Researcher: The target is a DUF4258 domain-containing protein from Methanothrix.

Target sequence: MSESPCPFSLQESLFGFKRSPFMPEELIRAMRSLILQGRIAFTDHARIRMFERCIESNAVIDLILKGEIIERYTESTPCPSALILGPIENHACHVVAALCRDRVKIITVYWPDEEEWLDSRKRRCK

Starting minibinder: PPEIEELLEELRQKPGPDTLADMISIVQRLDDVIESSGVSAAERARINERYGDRFEEALRRRR

The predicted pose of the binder on its target:
Amino acid sequence: MSESPCPFSLQESLFGFKRSPFMPEELIRAMRSLILQGRIAFTDHARIRMFERCIESNAVIDLILKGEIIERYTESTPCPSALILGPIENHACHVVAALCRDRVKIITVYWPDEEEWLDSRKRRCK
Amino acid sequence: PPEIEELLEELRQKPGPDTLADMISIVQRLDDVIESSGVSAAERARINERYGDRFEEALRRRR
């Protein structure tokens, strides 16, 4: 039956309350807080792809401030990460970013392929 | 740097059913080691050439 709430006590079983510390709203809010403090870094891979795709750092910052998380990779280490969808110059763009304790690290930035993504949000089944 | 070589080899040895989270973790660790080791810009570019395309392919393919 249930697995969900750990069997802790009968009382906990009835009132089991669990909250994921990685809810999308909490994760994006933490990223935005660090970014507004200027705590952002770009990996070498991200910088290379941004150059190839003519994407500037300010556009990525703006995307995170306006965008939304569409996939979470909370098991990634050392820092949990997410795929964020938002606009760059009125086009949908994807940013993979990791939330580290002292900064946000941008892992990569790319334009989603319509053949792989529905409305830039959901991976298509093939 | 032996840590970089180990991470690049780990990425090479697990191309098949790797999850995106595993690949993202390896890239994070590579970036941390590169940042702390002070390698030249040319060496950093060569490191990216060894893994970047495979990483991008995995990110863009459906799961």
């Amino acid at each position: 039956m249930s697995e969900s709430p750990c069997p802790f006590s009968l009382q906990e079983s009835l009132f089991g309350f669990k909250r994921s510390p990685f809810m999308p709203e909490e994760l994006i809010r933490a990223m935005r807080s660090l970014i507004l403090q200027g705590r952002i870094a770009f990996t070498d891979h991200a910088r290379i792809r941004m150059f190839e795709r003519c994407i500037e750092s300010n556009a990525v910052i703006d995307l995170i401030l306006k965008g939304e998380i569409i996939e979470r990779y909370t098991e990634s280490t050392p820092c949990p990460s997410a795929l964020i969808l938002g606009p760059i110059e009125n086009h949908a763009c994807h940013v993979v970013a990791a939330l580290c304790r002292d900064r946000v690290k941008i892992i990569t930035v790319y334009w989603p392929d319509e053949e792989e993504w529905l409305d830039s949000r959901k991976r298509r089944c093939k | 740097p032996p840590e970089i070589e180990e991470l690049l080899e780990e990425l090479r040895q697990k191309p098949g059913p790797d999850t995106l989270a595993d690949m993202i973790s390896i890239v994070q660790r590579l970036d941390d080691v590169i940042e702390s080791s002070g390698v030249s810009a040319a060496e950093r570019a060569r490191i990216n050439e060894r893994y970047g395309d495979r990483f991008e392919e995995a990110l863009r393919r459906r799961r």

Modeller: All structures and binding outcomes here are computed predictions, with no experimental measurement behind them.

Researcher: What does R44G+F55Q do to the binder?

Modeller: It brings a large predicted loss. In the binder's third helix, R44 gives up its salt bridge to target D44, and F55's contact with target H45 and I107 disappears. Glycine also tends to destabilize helices. Either change could be responsible.

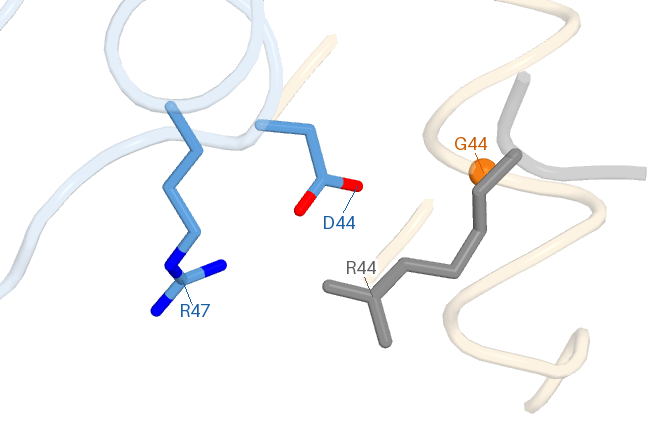
R44G near target D44 and R47, with the old side chain gray, the new one orange and target residues blue. The close-ups each come from a single predicted structure, whose polar contacts are dashed; the description keeps to bonds found in a majority of the models.

Researcher: What about I24T+R62K?

Modeller: Predicted affinity falls. I24, in the second helix, rests against target Y73 and S76; the smaller, polar threonine meets I107 instead. In the binder's tail, K62 presses closer to target E116 and the like-charged R123. Lost hydrophobic packing and repulsion are both plausible causes.

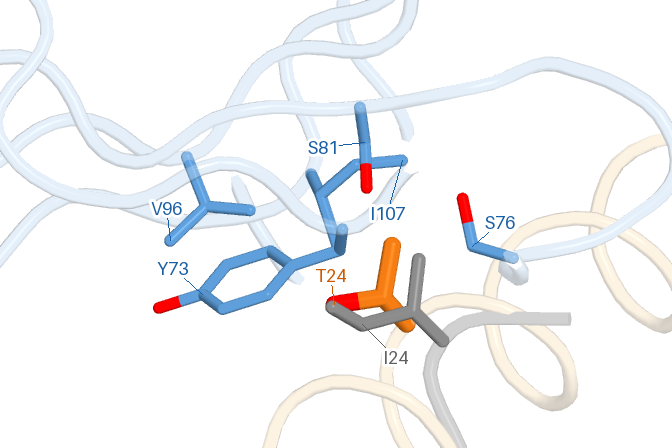
I24T with target Y73, S76, S81, V96 and I107.

Researcher: And F55Y+R62L?

Modeller: The pair is predicted to be harmful. Tyrosine keeps target H45 but trades I107 for T108, while L62 makes a backbone hydrogen bond to target R123. The added hydroxyl may suit that greasy spot poorly, though its effect isn't isolated.

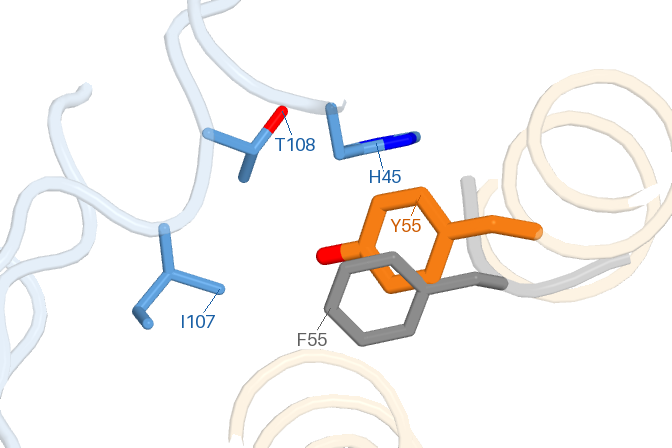
F55Y with target H45, I107 and T108.

Researcher: How does V33A fare?

Modeller: Predicted affinity holds steady. Neither side chain at this second-helix position makes lasting contact with the target. The starting design remains the running best.

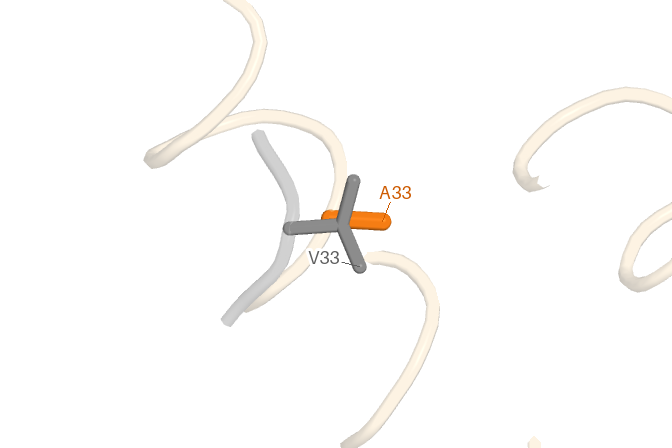
V33A, with no target residue close enough to draw.

Researcher: What happens with Q28Y?

Modeller: It is predicted to be harmless, but isn't kept. Binder Q28 touches target P78 and C79 and hydrogen-bonds to C79's backbone. Tyrosine drops that bond and spreads over P78, A98, C100, K105 and I107, so broader packing may just offset the loss.

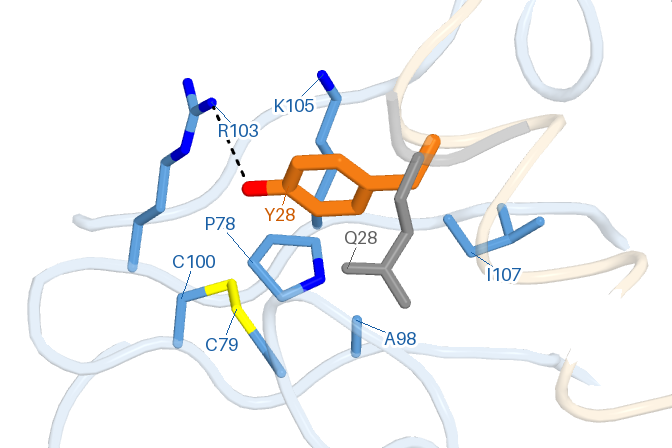
Q28Y with target P78, C79, A98, C100, R103, K105 and I107.

Researcher: And K14L?

Modeller: Predicted affinity rises, making this the running best. Neither residue at this binder loop position engages the target steadily, so contacts don't explain the gain.

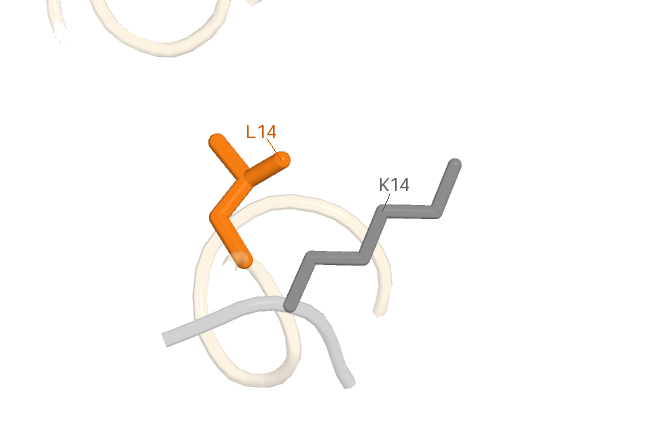
K14L, with no target residue within drawing range.

Researcher: What does N48S do?

Modeller: Predicted affinity stays about level, and the change is left behind. Serine preserves this third-helix position's hydrogen bond to target H45 but no longer lies against H45 and I48. That packing appears dispensable here.

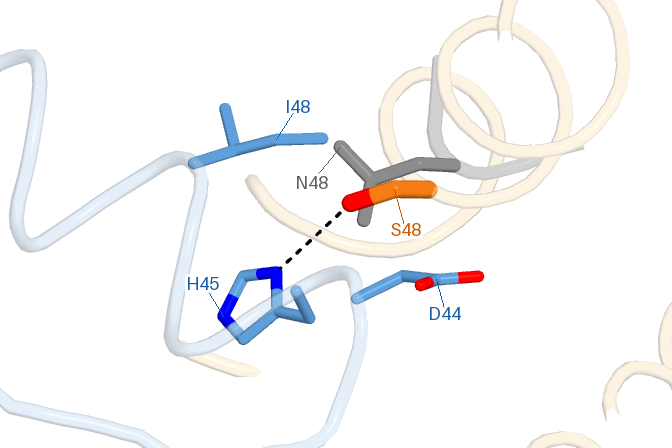
N48S with target D44, H45 and I48.

Researcher: How about S25Q?

Modeller: Predicted affinity decreases sharply. Binder S25, in the second helix, hydrogen-bonds to the backbone of target T77. Glutamine still bonds to T77, but no longer to its backbone. A short side chain probably lets the helix sit snugly against this target loop.

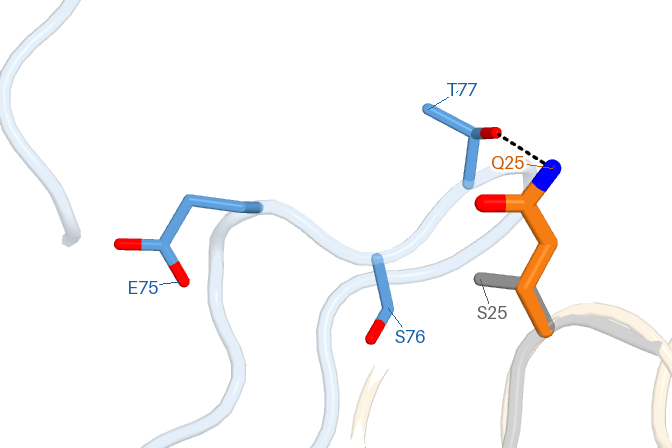
S25Q with target E75, S76 and T77.

Researcher: What comes of E56N+R60M?

Modeller: A predicted loss. In the third helix, E56 hydrogen-bonds to target H45 and T108 and forms a salt bridge with R53; neutral asparagine only touches R49. M60 retains target Y110 and avoids a like charge near R53, but loses a backbone bond to W117. The missing acid is a likely contributor.

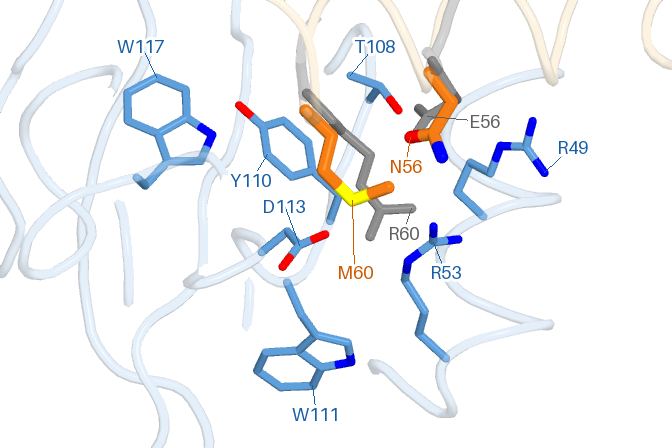
R60M and E56N with target R49, R53, T108, Y110, W111, D113 and W117.

Researcher: And E56Q+L59D?

Modeller: This is predicted to be very harmful. Q56 abandons the salt bridge and moves to target Y110 and W111's backbone. Binder L59 touches target V96 and makes a backbone bond to R123, and aspartate keeps neither. Removing one charge and putting another on a hydrophobic spot may both cost.

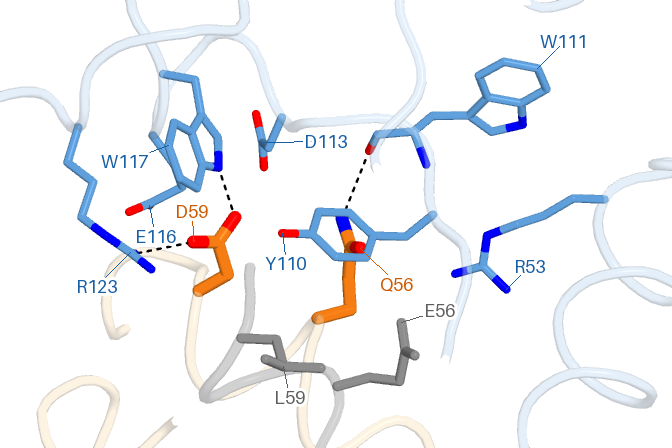
E56Q and L59D with target R53, Y110, W111, D113, E116, W117 and R123.

Researcher: What about N48H+R61E?

Modeller: Predicted affinity increases, and both changes join K14L in the running best. Histidine retains asparagine's hydrogen bond to target H45 and its contact with H45 and I48. In the tail, E61 gives up arginine's salt bridge to target E116, escapes a like charge near K126 and bonds through its backbone to R123. Neither change can be credited alone.

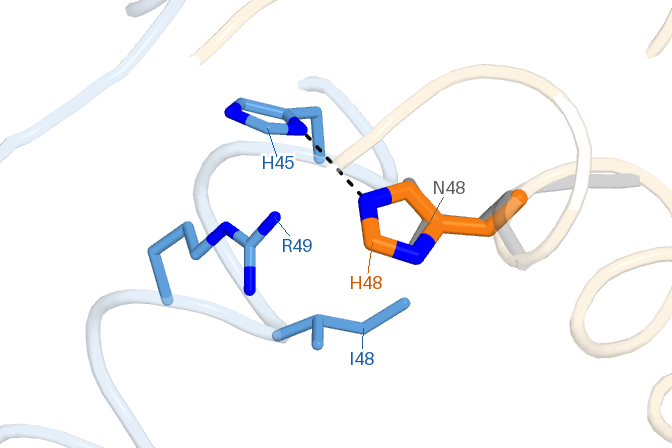
N48H with target H45, I48 and R49.

Researcher: How does A21V+E35D do?

Modeller: It is neutral for predicted affinity and isn't carried forward. In the second helix, V21 extends alanine's contact with target E75 to Y73 and S76. D35 loses glutamate's salt bridge to target R103 and sits near the negative D44. The effects may cancel, or both may be small.

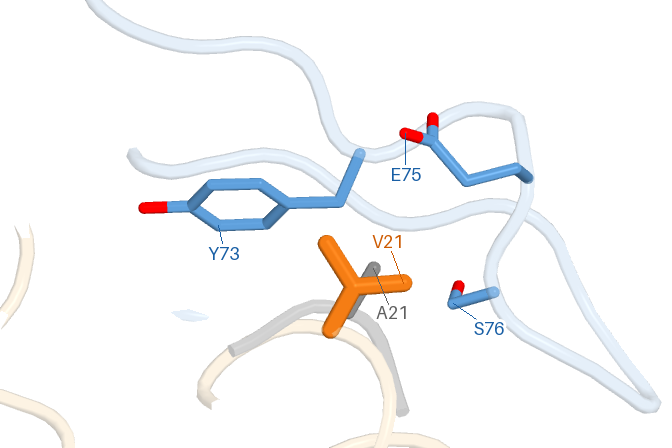
A21V with target Y73, E75 and S76.

Researcher: And S25F+D53R?

Modeller: Predicted affinity falls steeply. F25 leaves target T77 for P78, and binder Q28 loses its hold on P78 and C79. Reversing the charge at binder position 53 breaks a salt bridge to target R49. The result fits S25Q's suggestion of limited room, though the reversal could matter too.

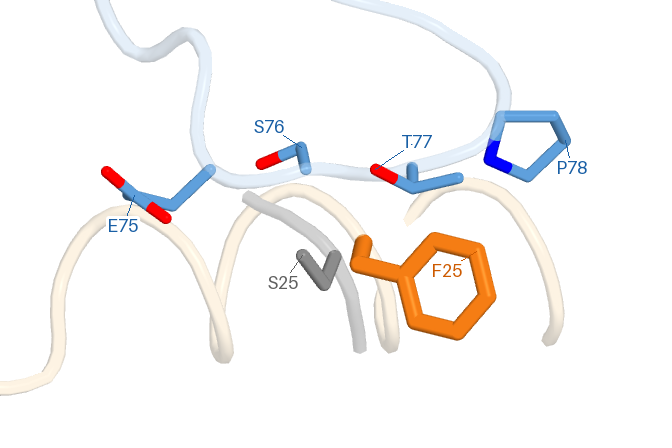
S25F with target E75, S76, T77 and P78.

Researcher: What does D32W+E56M give?

Modeller: A large predicted loss. Binder D32 pairs with target K105, whereas tryptophan finds no stable partner. M56 lies along target H45, R49 and Y110 but cannot replace glutamate's salt bridges to R49 and R53. Hydrophobic bulk seems a poor substitute for these acids.

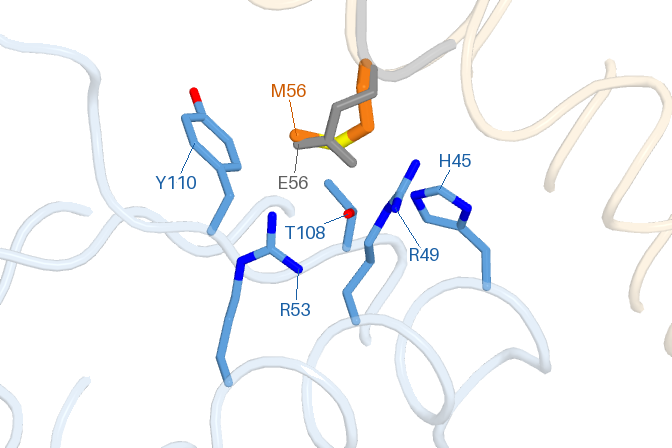
E56M with target H45, R49, R53, T108 and Y110.

Researcher: How about V27T+D31E?

Modeller: Predicted affinity decreases greatly. In the second helix, V27 only grazes target I107, and threonine loses even that. E31 keeps aspartate's bond to target D44's backbone and adds one to H45's, but forfeits the K105 salt bridge while staying near D44's negative charge. The contacts don't clearly account for so large a drop.

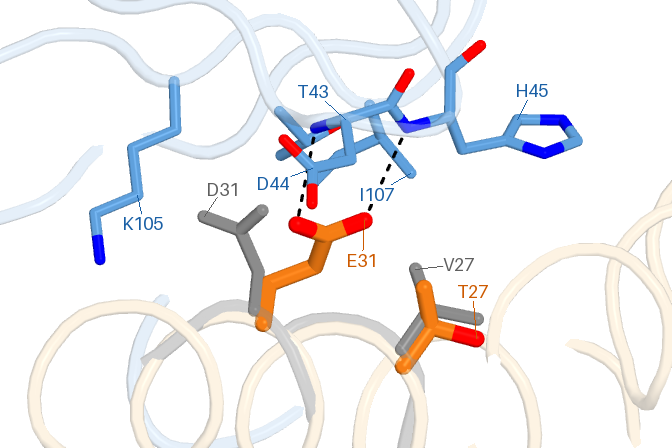
D31E and V27T with target T43, D44, H45, K105 and I107.

Researcher: And I24H+L59E?

Modeller: They are predicted to be strongly harmful. H24 keeps target Y73, reaches V96 and I107, and hydrogen-bonds to S81. E59 keeps target Y110 but loses T108 and the backbone bond to R123. Despite the new contacts, polar groups may be costly on these largely hydrophobic surfaces.

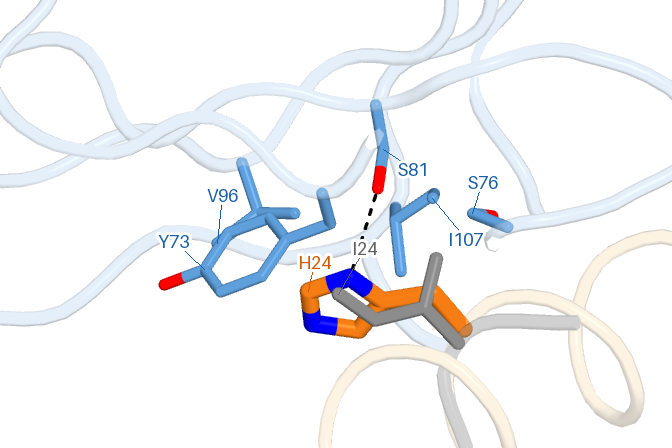
I24H with target Y73, S76, S81, V96 and I107.

Researcher: What happens with R29Y+E56D?

Modeller: Predicted affinity is essentially unchanged, so the running best stands. Binder R29 just brushes target P78; tyrosine settles against T77 and P78 and hydrogen-bonds to T77. D56 preserves the salt bridges to target R49 and R53 and bonds to H45. Beside the neutral replacements, this suggests charge matters more than length at 56, although each came with another change.

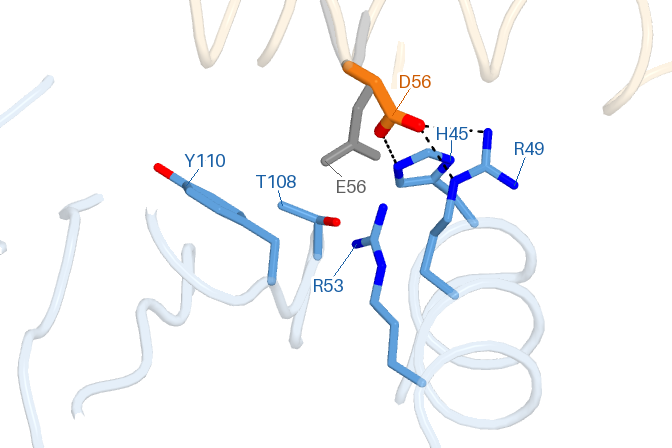
E56D with target H45, R49, R53, T108 and Y110.

Researcher: What about Q28M+E57R?

Modeller: That gives a predicted gain, and both changes enter the running best. M28 sheds the hydrogen bond to target C79's backbone but keeps P78 and C79 and reaches A98 and I107. Flexible methionine may fit this hydrophobic patch better than tyrosine. Binder position 57 has no lasting target contact either way, yet an indirect contribution remains possible, since nearby R60 now engages target Y110 and W111.

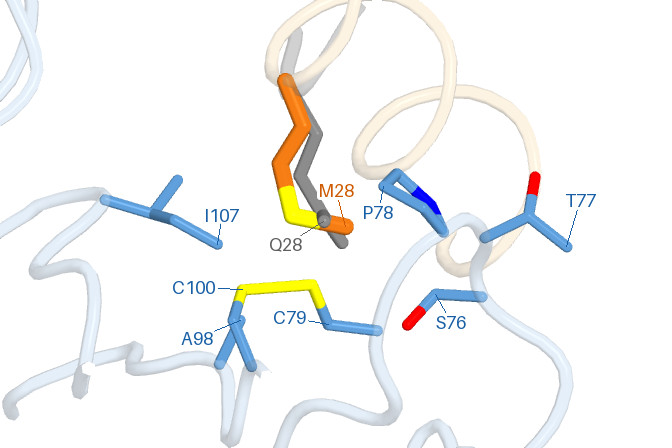
Q28M with target S76, T77, P78, C79, A98, C100 and I107.

Researcher: Which design is best overall?

Modeller: The one carrying K14L+Q28M+N48H+E57R+R61E. Its predicted affinity is far above the starting design's, and its interface is modelled with confidence.

Final minibinder: PPEIEELLEELRQLPGPDTLADMISIVMRLDDVIESSGVSAAERARIHERYGDRFERALRERR

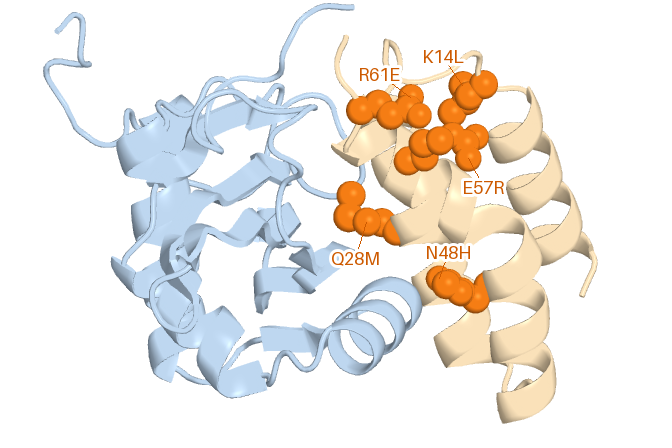
The final complex, with the target pale blue, the binder pale orange and side chains that differ from the start as orange spheres.

Researcher: So what does this target want from a binder?

Modeller: On the binder's second helix, the predictions favor a hydrophobic residue at 24 against target Y73, a small hydrogen-bonding serine at 25 for T77's backbone, and methionine at 28 over P78, C79, A98 and I107. They also favor keeping V27 and D31, with an acid at 32 facing target K105.

On the third helix, they favor arginine at 44 for target D44, a hydrogen-bonding residue at 48 for H45, phenylalanine at 55 against H45 and I107, acids at 53 and 56 facing R49 and R53, and leucine at 59. Leucine at 14 is favored for reasons the interface doesn't reveal.

Most of these preferences are inferred from paired changes, so they are tentative. The predictions argue against bulk at 25, polar replacements at 24, 55 or 59, and removing the acids that meet the target's basic residues.